Target, a bacterial RNase III domain-containing protein (possibly a single domain of it): MTKIQTNELPIRSYAYIGDAVYEVFVREKTIFLVTKPDKLHNITSSVVKAEFHTELLEKIQDFLNEEEKEIVRRARNLSVTTARRTNQTLHRLSTAFEALIGYLYLNDKNRLKALFEFIEPLIDEKII

Starting antibody Fv: VH: EVQLQQSGPVLVKPGASVKISCKASGYKFIIFDIHWVRQSNGKSLEWIGRIRPRSGGTSYKHNFKDKASLTVDKSSSTAYMELHSLTSEDSAVYYCARHGRFYWGQGTTLTVSS VL: QAVVTQESALTTSPGETVTLTCRSSTGAIRTVSLVNWVQEKPDHLFTGLIAGTTKRRPGVPARFSGSLIGDKAALTITGAQTEDEAIYFCALTYGGSAVFGGGTKLTVL

Structure prediction before any mutation:
């Protein structure tokens, strides 16, 4: 079994785990909303969907350091096999956001905590 | 029902300090930030700062960094703002407000009079 | 530091549609901040109307809507009522901080 270092994973691997890490972060807030399960699911979906990932990525650009910008750049440059051009841009940006989170989760949890603290108020305004 | 209940009006002399409380109920206190805002002469609103109850982390508008100190007591679901070295220009109504849905406290009138 | 500009006053009549605007000195609102609209009525009664730029707080009448128009944020009251006479503040939030506009006094005659 070849050992793979966490800083040497493919971008898609970072996005894979980053999707789950972000979802847990969101659910840790939404489980405290007193509402029916269907409404809770709709609220959570509104802030985990690709459109909101893209909005967050746009708003955090000045927060990111050079290493983090490089992860985002690599993720945006991935080739995709989709039939629609507009969906390609949304998918790349959403993947970039998820890859950033996954990269930090595996390689710099303190920096992930800082990123989550920075975006948490933006999420809070959307989950109402 | 979400409520933010603030401490009562305060009259102090210049140079004093005061501590204003904001007791939250009707939701999980640690989930949402508490903002502090003041309204002078009945018109303009000034954002003072905010506190994140979970961590105690704060952020202030730069001109309030030496004027205000924000704290929380998680066990009583209460946020506090201490105002230092008061002058007559600090006379205003001070509000706490919850981030997200912007539930506001009733306000605390501070009068600084020589 | 951002300066947030609102109309100082607007006058409307019952049944009319009125739009209040909010502009940031630092550029287009849509790319840098979320917008909150707050109503102030007599006796220092502050009520949150809109958060997240477009999301109406539960219990706020459907005649209130938030949107982006060009580089500005907008609060639209469709079919204004006499009880809507109040001062309306926008607040721009980003990174956990907030900046308030100067407020718009809405008169409903």
């Amino acid at each position: 079994m070849t050992k793979i270092q966490t800083n040497e994973l493919p971008i898609r691997s970072y996005a894979y785990i980053g999707d789950a890490v972000y979802e847990v972060f969101v659910r840790e807030k939404t489980i405290f909303l007193v509402t029916k399960p269907d409404k809770l699911h709709n609220i959570t979906s509104s802030v985990v969907k690709a459109e909101f990932h893209t909005e967050l990525l746009e708003k955090i650009q000045d927060f990111l350091n050079e290493e983090e910008k490089e992860i985002v750049r690599r993720a945006r440059n991935l080739s995709v096999t989709t039939a629609r051009r507009t969906n390609q841009t949304l998918h790349r940006l959403s993947t970039a956001f998820e890859a950033l989170i996954g990269y930090l989760y595996l390689n710099d949890k303190n920096r992930l905590k800082a990123l989550f603290e920075f975006i948490e108020p933006l999420i809070d305004e959307k989950i109402i | 029902e979400v409520q933010l209940q603030q401490s009562g009006p305060v009259l102090v002399k210049p140079g004093a300090s005061v501590k204003i409380s904001c007791k939250a109920s009707g939701y999980k206190f640690i989930i949402f930030d508490i903002h502090w805002v003041r309204q002078s002469n009945g018109k303009s609103l000034e954002w003072i700062g905010r506190i994140r109850p979970r961590s105690g982390g704060t952020s202030y508008k730069h001109n309030f960094k030496d004027k205000a100190s924000l704290t929380v007591d998680k066990s009583s679901s209460t946020a506090y703002m201490e105002l230092h070295s008061l002058t007559s220009e600090d006379s205003a109504v001070y509000y706490c407000a919850r981030h997200g849905r912007f539930y506001w406290g009733q306000g605390t009138t501070l009068t600084v009079s020589s | 530091q951002a300066v947030v500009t609102q109309e100082s006053a607007l006058t409307t009549s019952p049944g009319e549609t009125v739009t209040l605007t909010c502009r940031s000195s630092t550029g287009a609102i849509r790319t840098v901040s979320l917008v909150n609209w707050v109503q102030e009525k007599p006796d220092h009664l502050f009520t949150g109307l809109i958060a997240g730029t477009t999301k109406r707080r539960p219990g706020v009448p459907a005649r209130f809507s938030g949107s982006l128009i060009g580089d500005k944020a907008a609060l639209t009251i469709t079919g204004a009522q006499t009880e809507d006479e109040a001062i309306y503040f926008c607040a721009l939030t980003y990174g956990g901080s907030a900046v308030f506009g100067g407020g718009t006094k809405l008169t409903v005659l």

The site is mostly helical. Acidic residues (Glu58, Asp62, Glu117, Glu120, Asp124, Glu125) and lysines (Lys29, Lys59) mix with nonpolar Phe32, Leu33, Phe118, Pro121 and Leu122, and the terminal Ile128. Numbering is sequential along each chain, and residues without a VH or VL label belong to the target.

All structures here are models, and every binding outcome is predicted from them, not measured. The starting Fv is the first lead.

## Design 1: VH 99 and VL 31

With VH His99Ile and VL Thr31Trp, predicted affinity falls sharply. In the lead, VH His99 hydrogen-bonds to the Pro121 backbone and rests against Pro121 and Glu125, while VL Thr31 sits on Glu58. An isoleucine side chain cannot make that bond, but the variant has no reliable pose and either mutation could be responsible.

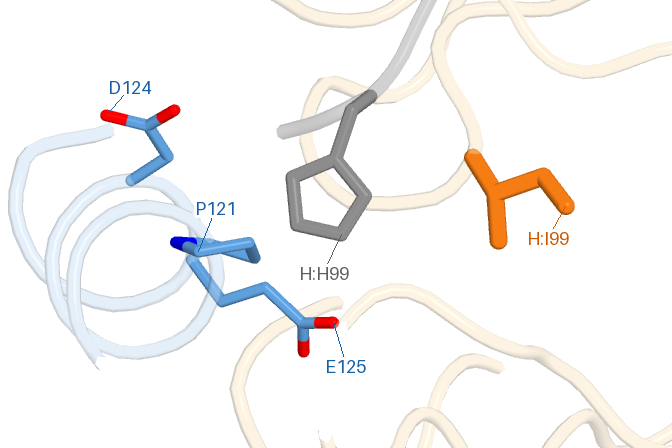
VH His99Ile overlaid on the earlier pose near Pro121, Asp124 and Glu125, with the old side chain gray, the new one orange and the target blue. Here and below, any dashes link polar atoms that lie close in one sampled model; the discussion ignores those that don't recur across predictions.

## Design 2: VH 100

VH Gly100Leu ranks lower than the current lead. The CDR-H3 glycine grazes Asp124 and Ile128, whereas leucine finds no lasting contact. Despite new packing elsewhere, neighboring VH His99 loses its Pro121 bond and VH Phe32 leaves Asp124, suggesting that the added bulk unsettles the loop.

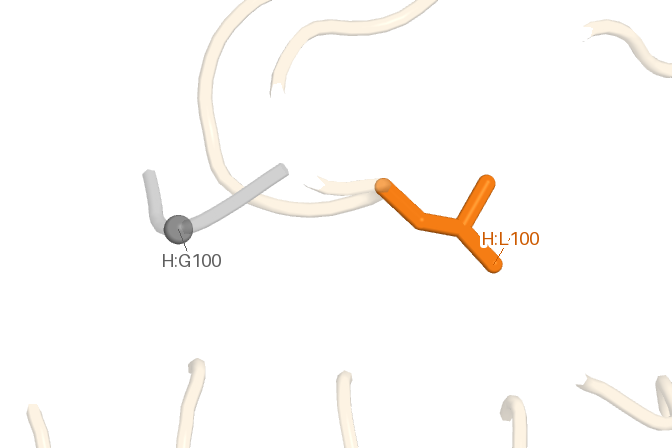
VH Gly100Leu, with the old binder overlaid on the new pose.

## Design 3: VL 34 and 52

Combining VL Leu34Lys with VL Gly52Asn gives a far poorer predicted binder. The leucine lies against Leu122 and Glu125, and the glycine backbone hydrogen-bonds to Glu125. Lysine may suit nonpolar Leu122 badly, but no dependable pose emerges to check this.

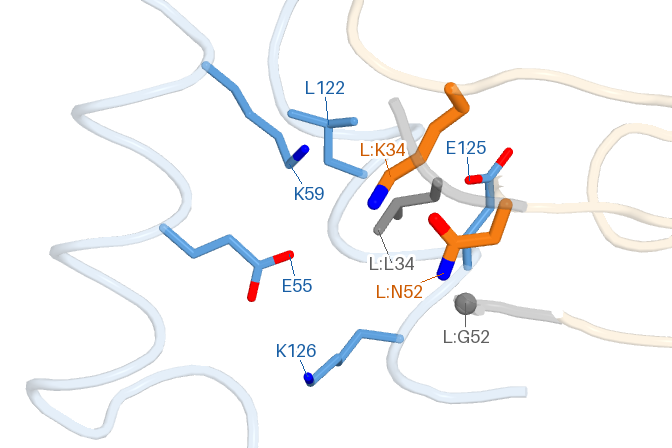
VL Leu34Lys and VL Gly52Asn near Lys59, Leu122 and Glu125.

## Design 4: VL 33

Computed binding goes down with VL Ser33Asp. The CDR-L1 serine brushes Lys59, but aspartate holds no steady contact. VH His99 slips off Glu125, while VH Arg50 and VH Arg54 gain salt bridges to Glu117 and Glu28, so the contacts offer no simple explanation.

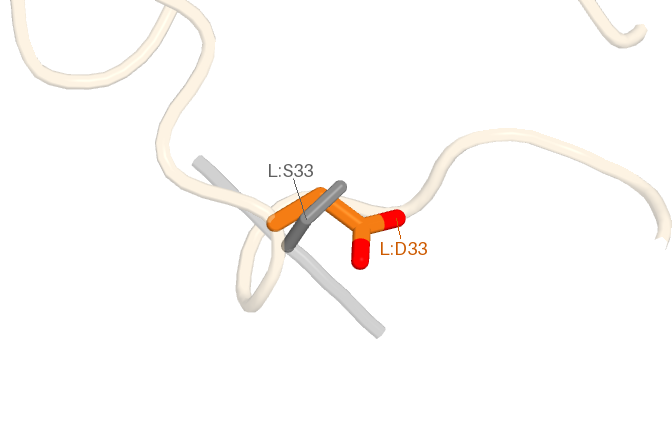
VL Ser33Asp, with the old binder superposed on the new pose.

## Design 5: VL 96

VL Gly96Pro ranks higher and becomes the current lead. The slight contact at this CDR-L3 position moves from Pro121 to Glu117 and Phe118. VH Ile30 gains packing on the target's Phe32 and VL Lys55 bonds to the Glu125 backbone, though VH Arg52 leaves Glu117 and VH His99 leaves Glu125. Since proline itself touches so little, it may help by stiffening the loop.

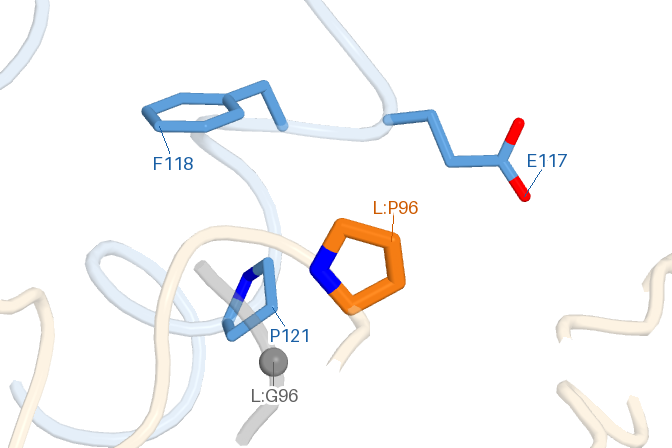
VL Gly96Pro beside Glu117, Phe118 and Pro121.

## Design 6: VH 55 and VL 33

The pair VH Ser55Asp and VL Ser33Asp scores below the current lead. VH 55 stays clear of the target either way. VL 33 trades its Leu122 packing for a salt bridge to Lys59, while the VL Arg30 backbone loses its bond to that lysine. The new charge pair may not repay those losses.

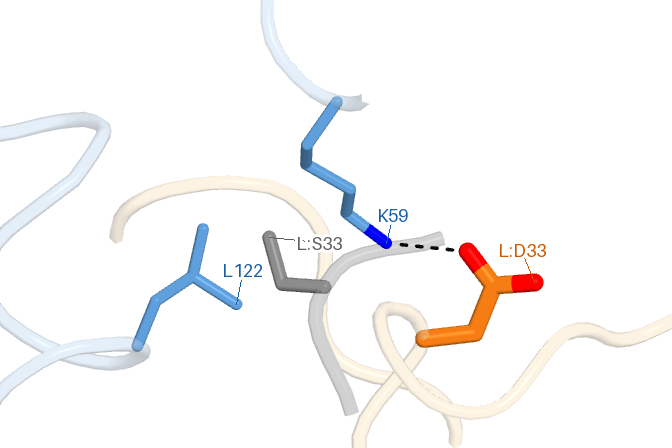
VL Ser33Asp with Lys59 and Leu122.

## Design 7: VL 93

Predicted affinity falls steeply with VL Thr93Tyr. Neither residue contacts the target consistently here, although the threonine bonded to Glu125 in the starting model. The contacts do not explain the drop; perhaps the ring disturbs CDR-L3.

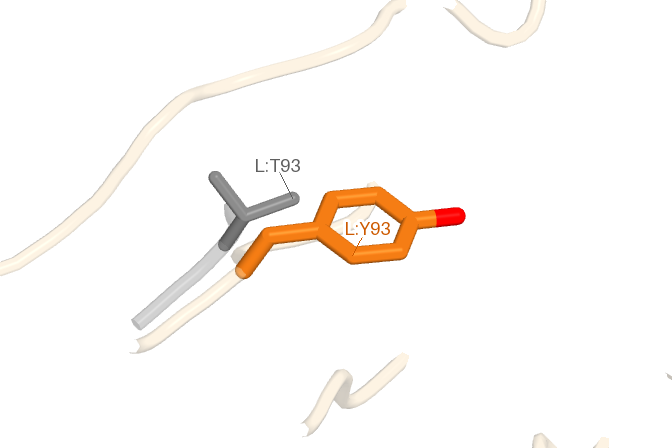
VL Thr93Tyr in close-up.

## Design 8: VH 31

VH Ile31Arg ranks far lower. The CDR-H1 isoleucine covers the target's Phe32 and Leu33, and its backbone bonds to Lys29. Arginine keeps only Leu33, and the VL Arg30 bond to Lys59 also goes. A long, charged side chain seems a poor match for this greasy patch.

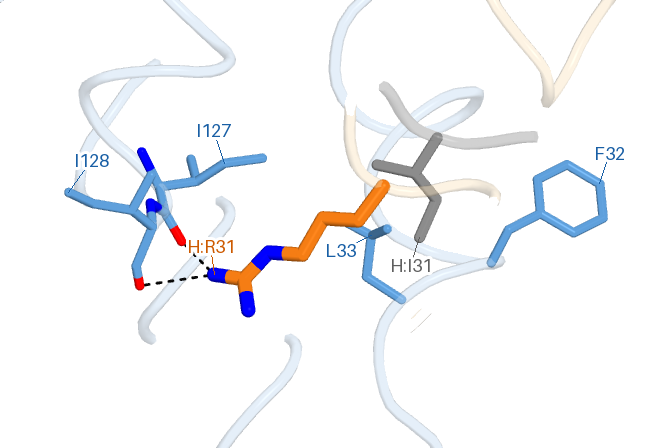
VH Ile31Arg with the target's Phe32, Leu33, Ile127 and Ile128.

## Design 9: VL 33 and 34

VL Ser33Gln plus VL Leu34Phe sends computed binding far down. Both original residues touch Leu122 and neither replacement does: glutamine skims Lys59 and phenylalanine retains only Glu125. CDR-H1 also loses contacts with Lys29 and Asp124, so the larger pair may shift the whole Fv.

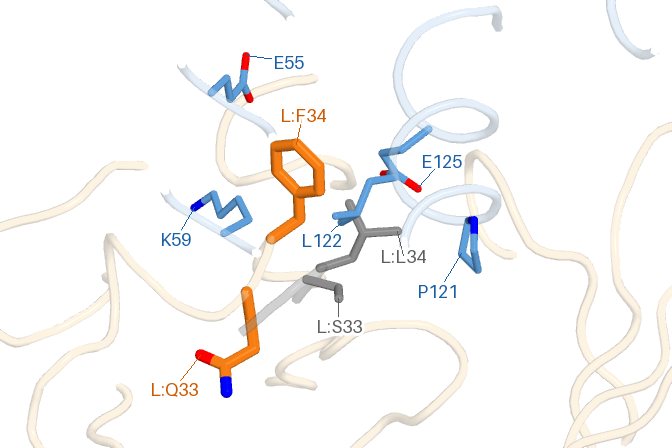
VL Ser33Gln and VL Leu34Phe near Lys59, Leu122 and Glu125.

## Design 10: VH 52

VH Arg52Asn is a poorer predicted binder. The CDR-H2 arginine lies along Glu120 and forms a salt bridge with it, while asparagine manages only a hydrogen bond. The VL Arg30 bond to Lys59 disappears too. Reach and positive charge probably both matter on this acidic stretch.

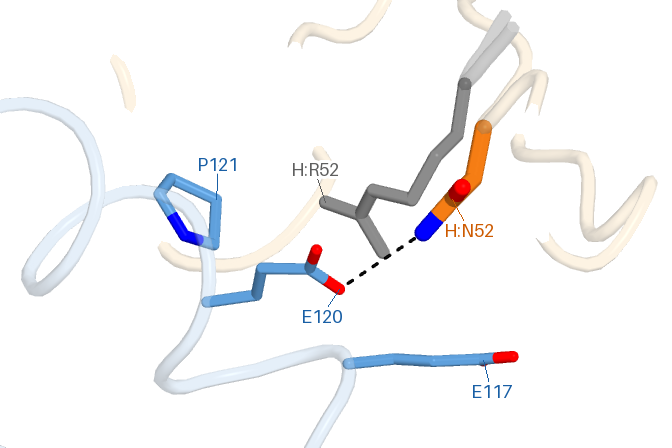
VH Arg52Asn near Glu117, Glu120 and Pro121.

## Design 11: VH 101 and VL 96

With VH Arg101Phe and VL Pro96Leu, the design ranks about level with the current lead, which stays. VH 101 gives up Ile128, while the leucine settles onto Phe118 and Pro121. Other VH contacts appear and VL Lys55 loses its Glu125 bond, so gains and losses may cancel.

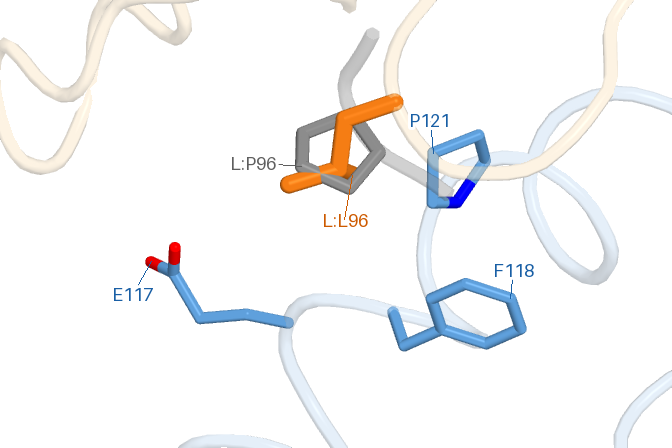
VL Pro96Leu beside Glu117, Phe118 and Pro121.

## Design 12: VL 33 and 52

Predicted affinity falls with VL Ser33Phe and VL Gly52Tyr. Phenylalanine adds Lys59 and Phe118 to the serine's Leu122 contact, and tyrosine presses on Glu125, which glycine only grazes. However, VH loses its bonds to Lys29 and Pro121 and its packing on Asp124. The rings may fit locally at the expense of VH.

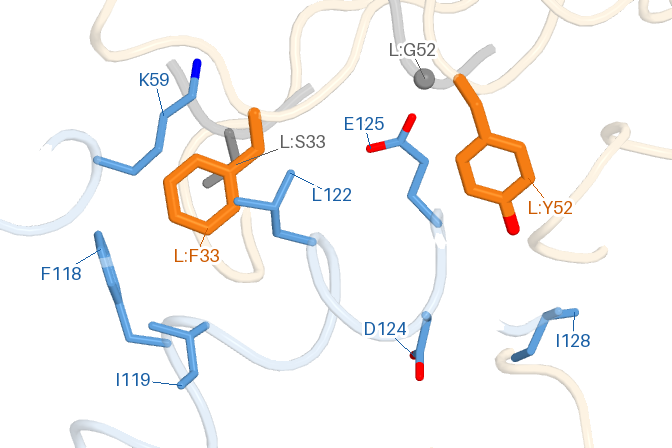
VL Ser33Phe and VL Gly52Tyr near Lys59, Phe118, Leu122 and Glu125.

## Design 13: VH 30 and VL 30

VH Ile30Val with VL Arg30Asp scores far below the current lead. Valine preserves the contact with the target's Phe32, but aspartate loses the backbone bond to Lys59. Reversing the charge near Glu58 and Asp62 is the likelier cause, though it is not tested alone.

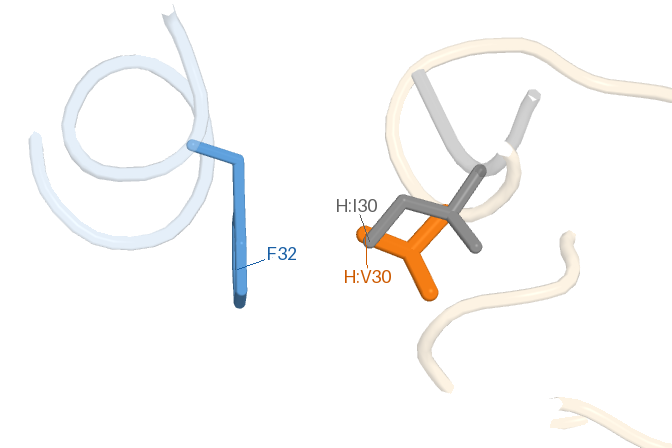
VH Ile30Val against the target's Phe32.

## Design 14: VH 50 and VL 30

Computed binding drops heavily with VH Arg50His and VL Arg30Lys. VH 50 loses a glancing contact with Glu117, and VL 30 again loses its Lys59 bond. Positive charge alone may not be enough at VL 30, although the histidine could share the blame.

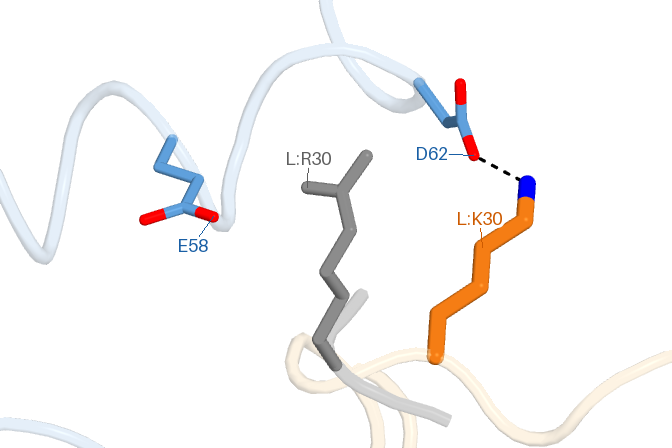
VL Arg30Lys near Glu58 and Asp62.

## Design 15: VL 94

VL Tyr94Lys ranks lower. Both side chains lean on Phe118 from CDR-L3, so the contacts alone do not explain it. An aromatic ring plausibly partners phenylalanine better than a flexible, charged chain does.

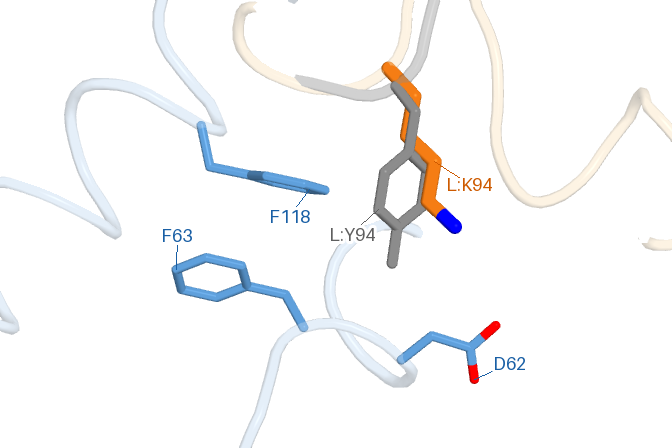
VL Tyr94Lys with Asp62, Phe63 and Phe118.

## Design 16: VL 34

VL Leu34Ile makes a poorer predicted binder. Isoleucine keeps Leu122 and Glu125 and even adds Pro121. Together with the lysine and phenylalanine designs, this suggests that leucine's particular shape matters here.

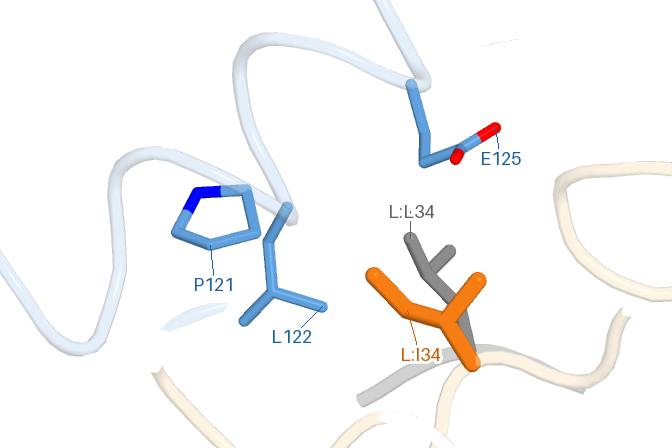
VL Leu34Ile with Pro121, Leu122 and Glu125.

## Design 17: VH 32 and VL 31

Predicted affinity rises with VH Phe32Leu and VL Thr31Lys, and both are carried forward. Leucine keeps the packing on Asp124 and Ile128, though VH Arg101 leaves Ile128. Where threonine only skims Lys59 and Asp62, lysine forms a salt bridge with Asp62. That bridge is a plausible source of the gain, but the two mutations are not separated.

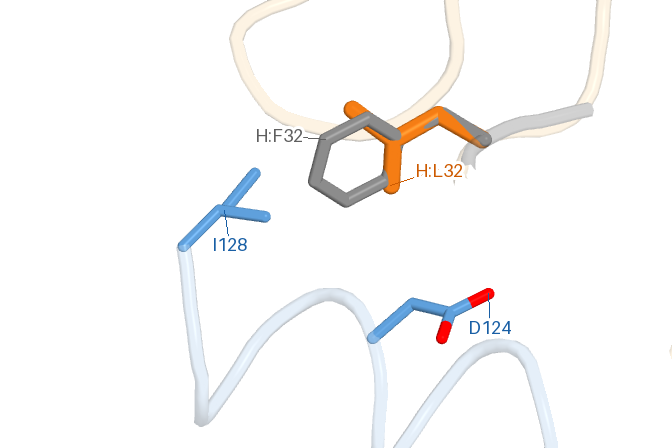
VH Phe32Leu against Asp124 and Ile128.

## What this target wants

The best design carries VH Phe32Leu, VL Thr31Lys and VL Gly96Pro. It ranks far above the start, with a confidently modeled interface.

Final sequence: VH: EVQLQQSGPVLVKPGASVKISCKASGYKFIILDIHWVRQSNGKSLEWIGRIRPRSGGTSYKHNFKDKASLTVDKSSSTAYMELHSLTSEDSAVYYCARHGRFYWGQGTTLTVSS VL: QAVVTQESALTTSPGETVTLTCRSSTGAIRKVSLVNWVQEKPDHLFTGLIAGTTKRRPGVPARFSGSLIGDKAALTITGAQTEDEAIYFCALTYGPSAVFGGGTKLTVL

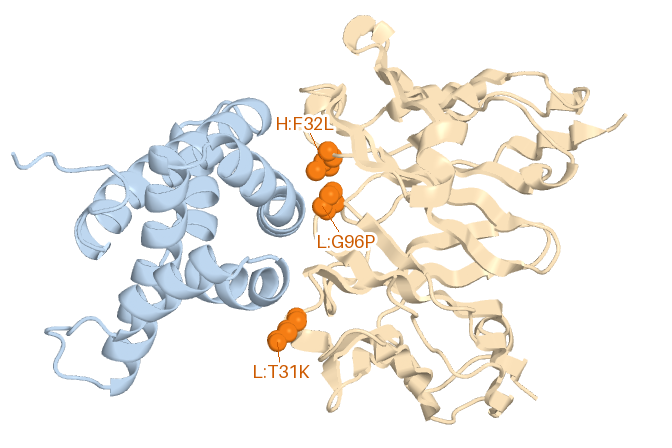
The final complex, with the target pale blue, the binder pale orange and side chains that differ from the start as orange spheres.

The predictions favor long, positive side chains facing the acidic patches: VH Arg52 at Glu120 and Asp124, VL Arg30 at Glu58, and VL Lys31 at Asp62. Hydrogen bonds complement these, from VH His99 to the Pro121 backbone, VL Lys55 to the Glu125 backbone, and the CDR-L1 backbone to Lys59.

On the nonpolar patches they favor VH Ile30 against the target's Phe32, VH Leu32 against Ile128, VL Leu34 with a small VL Ser33 against Leu122, and VL Pro96 against Phe118. VH Ile31 and VL Tyr94 also look worth keeping, although neither is a steady contact in the final model.

They disfavor putting charge at those two positions, bulk at VH 100 or VL 93, and aspartate at VL 33. Designs that enlarge VL 33 or VL 52, or replace VL Arg30, also rank lower, though mostly with a second mutation present. An added contact does not guarantee better predicted binding, especially when bonds are lost elsewhere.